The target is the putative toxin MJ0605 from Methanocaldococcus jannaschii: MKALLNKDIREEIQALIEIAEENLSAAKILFENKLYRDAVARAYYAIFHSAKALLLTKNLNPKKHAGVIKMFGLYFVNEGYIEEIYGRIITKSYNLRWKADYTTDKPTEEEAESIIYEAEMFVDRIKKALKEIL

The starting binder was a nanobody (VHH), numbered here sequentially rather than by an antibody scheme: EVQLVESGGGVVQPGGSLRLSCAASGFTVDDYMMSWVRQAPGKGPEWVSWIFGYLDTTFYADSVKGRFTISRDNSKNTLYLQMNSLRPEDTALYYCARDSGDDPPPYFEYSSQGTLVTVSS

Computed backbone of the complex, before any changes:
């Protein structure tokens, strides 16, 4: 059943995608300026907000980051709606953001470039899925 | 009540191996992001390895990559750290922890007491 998502939920989904796209743009600018720690953080938030947008189509609104990642895996990846690589991308981005914040290890140029590319793929994939659902 | 109880520490020669265990109760390890953390004498905590139980996705600190392997056994609700090719700089108190899953920087909302690993000849 195509869910009867009310106007408020549809607007929230679109707002989250806009935030995701803004974070992706910021990540690219930060990368160009060699600010790899900040670029990784923005790439993660692009992924995170787009995943939250998709979860709202099933009335799922977890409050913690781990909840977002877990429910995305359970309800979209495990159910076959979204390819397994995207489950790996979201967990990789969380870990890289965590490592950058919790340790003195800085992300490399290669790590930052890779996760920005993967974040763009992720956001595009979510937008495609949303077009099919909404 | 959430509990994490680790075991498996000890004294080992450089190049040796140890396997640490972390038995969990009060929650299912598969449902949470779990880490191994170590603290060398006189230093702050250092994250070692991370596993997201649902997808079995694993990540490692650069200092242990290729030598350490994190895993879990859902039937025993237990987290493991296989440590190979041990070096003196791996000497530390090792403990397992459950990631809060909150906004970065994340914190460990539960952790075990720790088991000492000493690598010396």
């Amino acid at each position: 059943m195509k869910a009867l998502l009310n106007k408020d939920i549809r607007e929230e989904i679109q707002a989250l995608i806009e935030i995701a796209e803004e974070n992706l743009s910021a990540a690219k600018i930060l990368f160009e300026n060699k600010l790899y720690r900040d670029a990784v953080a923005r790439a993660y938030y692009a992924i995170f907000h787009s995943a939250k947008a998709l979860l709202l189509t099933k009335n799922l609104n977890p409050k913690k980051h781990a909840g977002v990642i877990k429910m995305f895996g359970l309800y979209f990846v495990n159910e076959g709606y979204i390819e397994e690589i995207y489950g790996r991308i979201i967990t990789k981005s969380y870990n890289l953001r965590w490592k950058a914040d919790y340790t003195t290890d800085k992300p490399t140029e290669e790590e930052a470039e890779s996760i920005i590319y993967e974040a763009e793929m992720f956001v595009d994939r979510i937008k495609k899925a949303l077009k099919e659902i909404l | 009540e959430v509990q994490l109880v680790e075991s498996g520490g000890g004294v080992v020669q450089p190049g040796g191996s140890l396997r640490l265990s972390c038995a969990a109760s009060g929650f299912t390890v598969d449902d949470y992001m779990m880490s191994w953390v170590r603290q060398a004498p006189g230093k702050g905590p250092e994250w070692v390895s991370w596993i997201f139980g649902y997808l079995d996705t694993t990540f490692y600190a650069d200092s242990v990559k290729g030598r350490f392997t994190i895993s879990r056994d859902n039937s025993k609700n237990t987290l493991y750290l296989q440590m190979n090719s041990l070096r003196p700089e791996d000497t530390a108190l090792y403990y397992c922890a459950r990631d809060s899953g909150d906004d970065p920087p994340p914190y460990f909302e539960y952790s075990s007491q720790g088991t000492l690993v000493t690598v010396s000849s």

The site was a mostly helical face of the target. It included a patch around G73, V77, G87 and T91, the aromatics Y94, W98 and Y102, and basic residues such as K64 and R97. Everything said here about binding comes from prediction, with structures and outcomes alike computed rather than measured. Each variant was built on the best design so far, called the parent, and compared with it.

The first variant was Y54F/S100D. The starting design had no reliable pose, so neither old residue had contacts to assign. Predicted affinity rose, and this became the parent. Binder F54 lay against target G73, V77 and G87, while D100 made a salt bridge to target K64 and a backbone-to-backbone hydrogen bond with A66. Removing a hydroxyl from a nonpolar patch and pairing an acid with a lysine could each have helped.

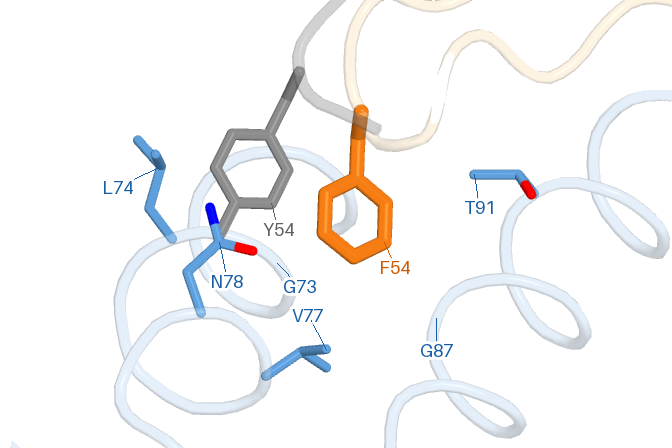
Binder replacement Y54F, with the old side chain in gray, the new one in orange, and target residues including G73, V77 and G87 in blue. The close-ups each come from a single predicted structure, whose polar contacts are dashed; the text follows the consensus of the predictions, so the two can differ.

F54N/D99F replaced that phenylalanine on the target's G73 patch, along with an aspartate that hydrogen-bonded to target Y94 and W98. The modelled interaction got stronger, and both replacements were carried forward. N54 hydrogen-bonded to the backbone of target K70, touched L74 and used its own backbone to bond to N78, while F99 rested on target Y94. Binder L55 and T57 gained contacts with target T91 and R88 respectively, although D100 lost its backbone bond. A smaller, polar residue at 54 may have let the loop settle better, but its effect was not isolated.

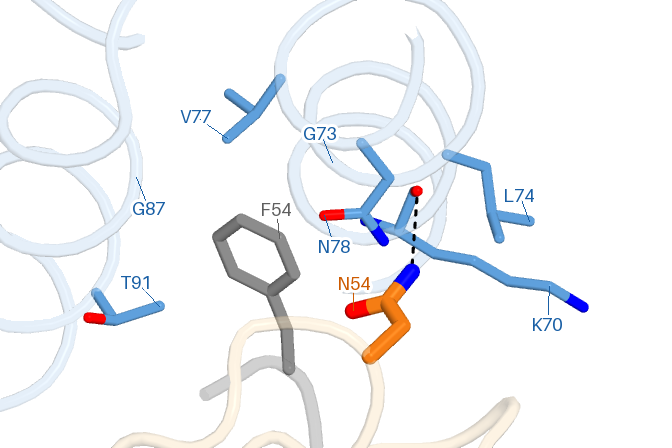
Binder replacement F54N, with target K70, L74 and N78 among the surrounding residues.

In N54F/P106F, the asparagine bonded to target K70 and N78 was exchanged together with a proline that had no lasting target contact. Predicted affinity was essentially unchanged, so the parent stayed. F54 touched target G73 without those hydrogen bonds, F106 reached target W98, and binder P104 lost its packing against target Y102. A loss at one position may have offset a gain at the other.

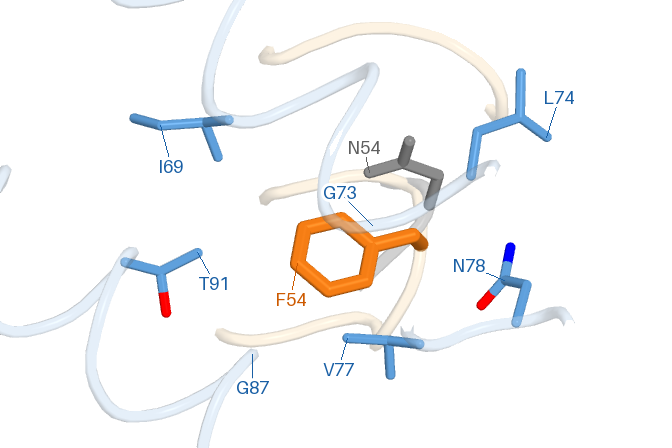
Binder replacement N54F near target I69, G73, V77 and N78.

N54F/Y107A paired the same exchange at 54 with the removal of a tyrosine that made no consistent contact with the target. This variant came out behind in the prediction. F54 lay across target G73, V77, N78 and G87, but binder L55 left G73 and V77 for E84, and binder F52 moved from target Y94 to K70. The phenylalanine may have displaced its neighbours, or Y107 may have supported the binder's own structure.

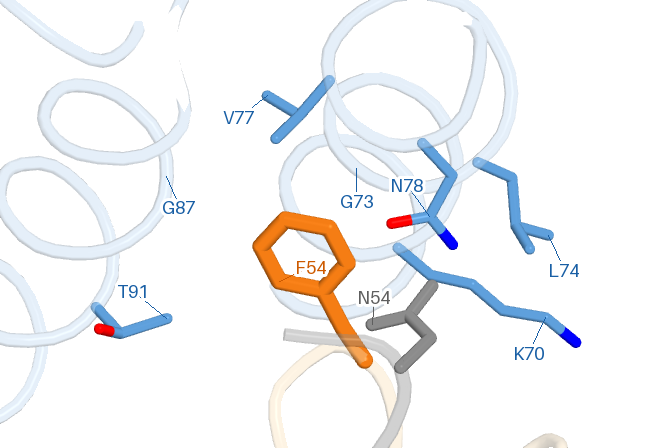
Binder replacement N54F beside target G73, V77, N78 and G87.

Next came T57Y/P105V. Binder T57 had touched target R88 and hydrogen-bonded to T91, while P105 sat against target W98 and Y102. The predicted loss was large, and no dependable pose remained. Tyrosine was perhaps too big for the threonine's place, and valine lacks the ring with which proline restrains a loop and fits against aromatic faces.

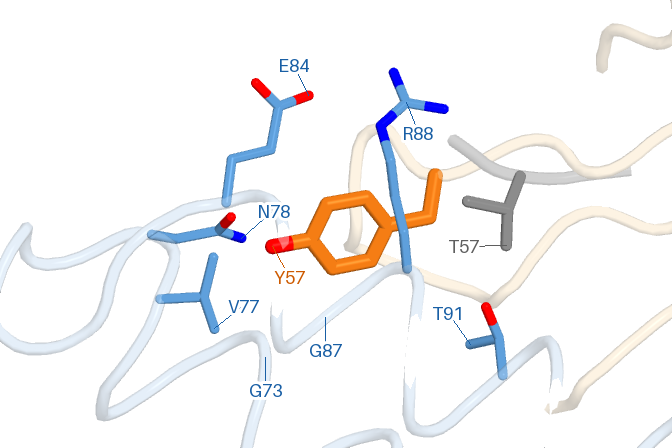
Binder replacement T57Y, with target residues including E84, R88 and T91.

M33Q/L55G altered a methionine lying on target A66 and Y94 and a leucine covering target G73, V77, G87 and T91. Predicted affinity fell sharply. The binder could no longer be placed with confidence, plausibly because both replacements removed hydrophobic surface. Glycines in a helix leave shallow hollows that a leucine can fill and another glycine cannot.

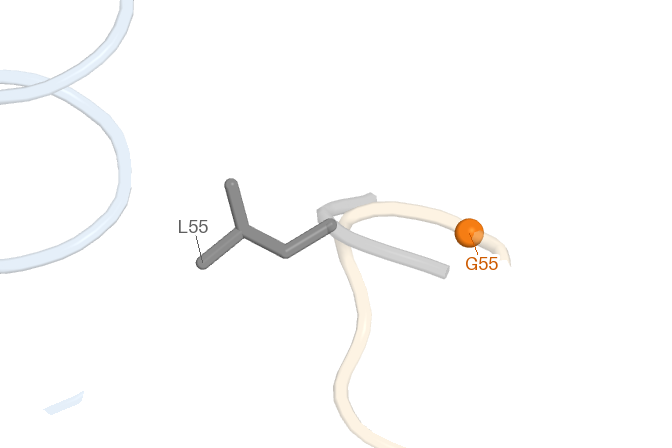
Binder replacement L55G, with the parent overlaid on the variant's pose and no target residues drawn.

F59L/P105M changed the phenylalanine resting on target T91, K92 and N95 and the proline against target W98 and Y102. The modelled interaction became much weaker, with no trustworthy pose. Both new residues were hydrophobic, which suggested that shape or rigidity also mattered at one or both positions.

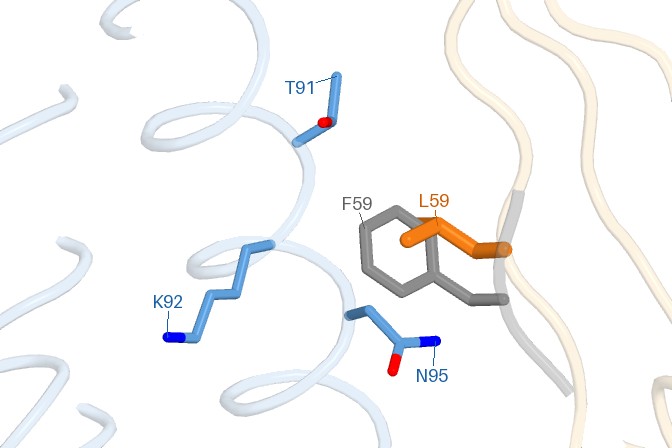
Binder replacement F59L next to target T91, K92 and N95.

With F99D/P106F, the phenylalanine on target Y94 reverted to aspartate, and the proline at 106, which had no stable target contact, was replaced again. The result was a predicted gain, and this variant became the parent. D99 only grazed target A66, while F106 packed against target W98. Binder D100 recovered its backbone bond to target A66 and D102 formed a salt bridge with target K64, though P104 eased away from target Y102. The added aromatic contact and a better-seated acidic loop probably outweighed what was given up, but the credit could not be divided.

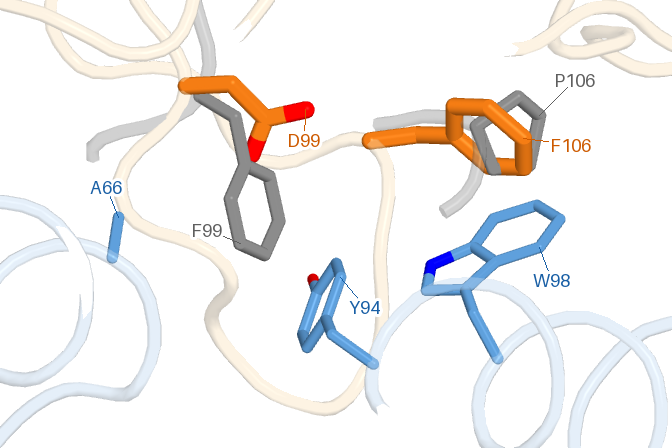
Binder replacements F99D/P106F with target A66, Y94 and W98.

F59Q/D103Q replaced the ring on target T91, K92 and N95, plus an aspartate that formed a salt bridge with target R97 and hydrogen bonds with H65 and Y102. It came out far behind in the prediction and had no credible pose. Glutamine supplies neither a flat nonpolar face nor a negative charge, so either replacement could have been responsible.

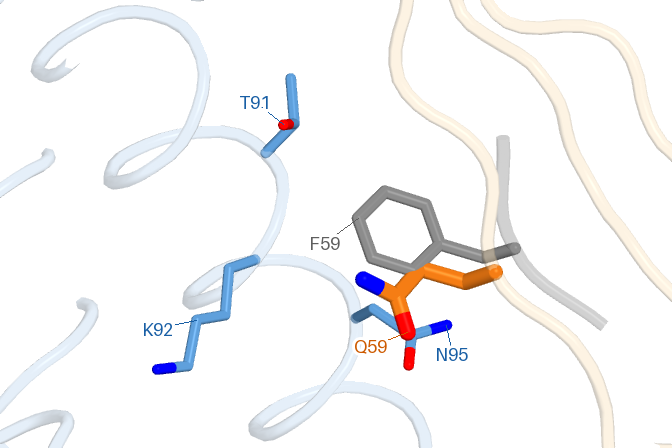
Binder replacement F59Q alongside target T91, K92 and N95.

N54Y/D103E exchanged the asparagine bonded to target K70 and N78 and lengthened the acid held by target H65, R97 and Y102. Predicted affinity dropped steeply, and the binder's placement became uncertain. Glutamate kept the charge but may have overshot its partners. Tyrosine at 54 was also suspect, since the starting design carried it and likewise lacked a reliable pose.

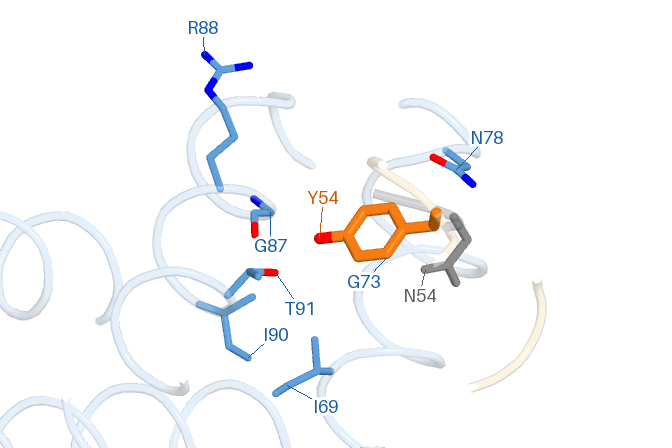
Binder replacement N54Y among target residues including G73, N78, G87 and T91.

In L55T/D100N, the old leucine had covered the target's G73 patch, and the old aspartate had paired with target K64 and bonded through its backbone to A66. A large predicted loss followed, leaving no pose firm enough to read contacts from. Threonine was probably too short and polar for the patch, while asparagine could not preserve the salt bridge.

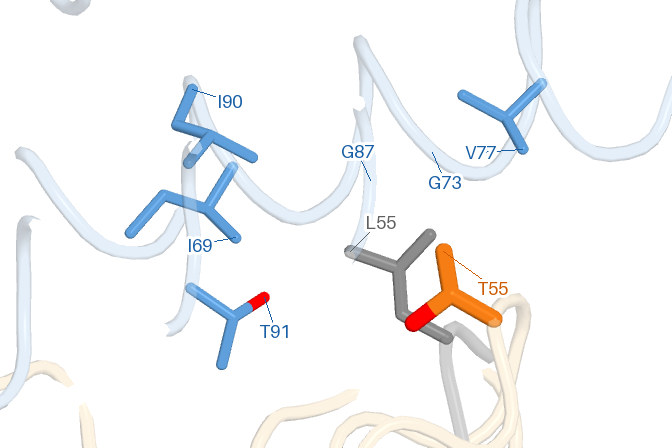
Binder replacement L55T near target G73, V77, G87 and T91.

F52W/P104V enlarged a ring seated on target I69, T91 and Y94 and replaced a proline that only brushed target Y102. The modelled interaction got weaker. W52 kept the old contacts, reached target A66 and hydrogen-bonded to N95, while V104 made no persistent contact. However, binder M33, L55 and T57 lost their respective contacts with target A66, G87 and R88. The larger ring may have gained its contacts at its neighbours' expense, or the loop may have missed the proline's stiffness.

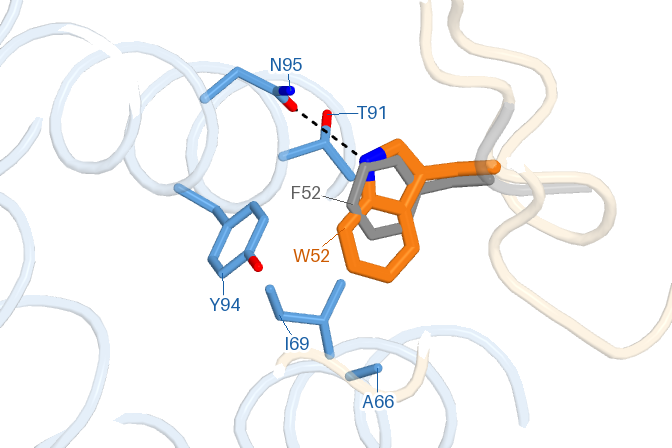
Binder replacement F52W with target A66, I69, T91, Y94 and N95.

W50T/F59T put threonines in place of a tryptophan lying on target Y94, N95 and W98 and the phenylalanine on target T91, K92 and N95. Predicted affinity fell a long way. T50 had no steady hold on the target, and T59 kept only target N95, now with a hydrogen bond. Binder L55, T57 and D103 also lost contacts. The new polar bond apparently could not make up for so much missing aromatic surface.

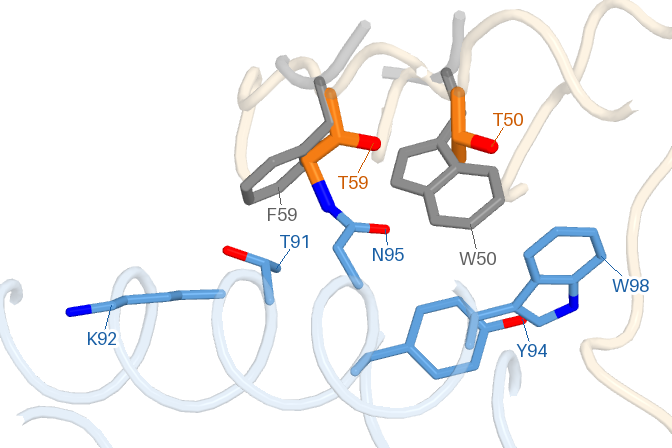
Binder replacements W50T/F59T with target T91, K92, Y94, N95 and W98.

F52T/F59L replaced the rings on either side of target T91, with F52 also touching target I69 and Y94, and F59 touching target K92 and N95. This variant fell far behind the parent in the prediction and gave no convincing pose. The smaller side chains likely left too much of the target helix uncovered.

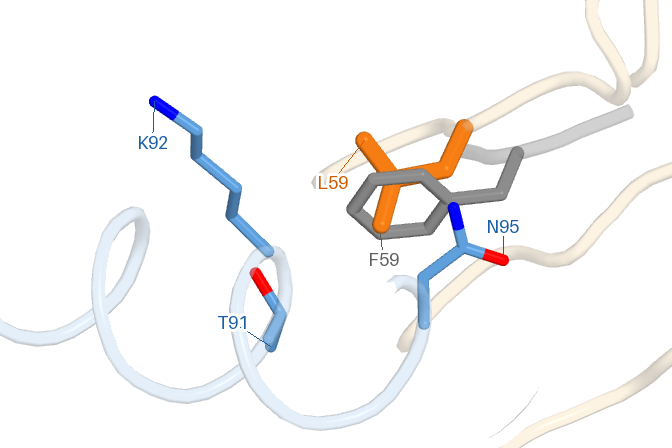
Binder replacement F59L shown with target T91, K92 and N95.

The best design overall came from the F99D/P106F variant: EVQLVESGGGVVQPGGSLRLSCAASGFTVDDYMMSWVRQAPGKGPEWVSWIFGNLDTTFYADSVKGRFTISRDNSKNTLYLQMNSLRPEDTALYYCARDDGDDPPFYFEYSSQGTLVTVSS

It differed from the start by Y54N/S100D/P106F, since position 99 had returned to aspartate. Its predicted affinity was far higher than the start's, and its interface was modelled with confidence.

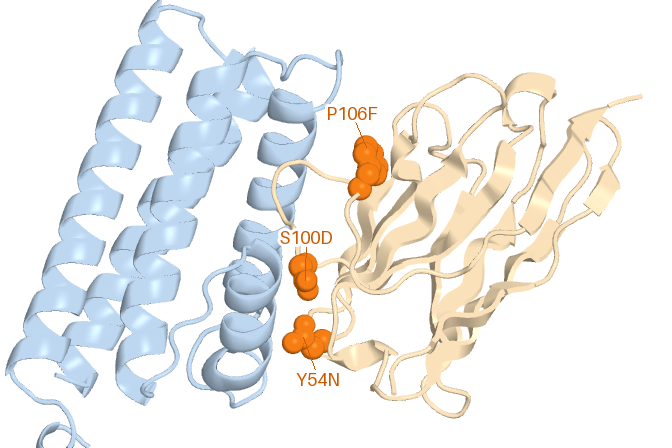
The whole final complex, with the target in pale blue, the binder in pale orange and the side chains that differ from the start as orange spheres.

For this target, the predictions favored a broad hydrophobic centre on the binder. Aromatic W50, F52 and F59 covered the target helix from T91 to W98, with M33 against target A66 and Y94. Binder W47, P105 and F106 gathered around target W98, and L55 filled the patch at target G73 and G87. Around that centre, the predictions favored short polar side chains: N54 bonding to the backbone of target K70, T57 to target T91, and aspartates at 100 and 102 facing target K64 and at 103 facing R97.

They disfavored variants that removed the rings at binder 50, 52 or 59, enlarged 52 or 57, shortened L55, replaced P105, neutralized D100, or changed the charge or length of D103. Because replacements always came in pairs, each of these preferences is an inference. The most repeated warning concerned F59, as every variant that replaced it showed a large predicted loss.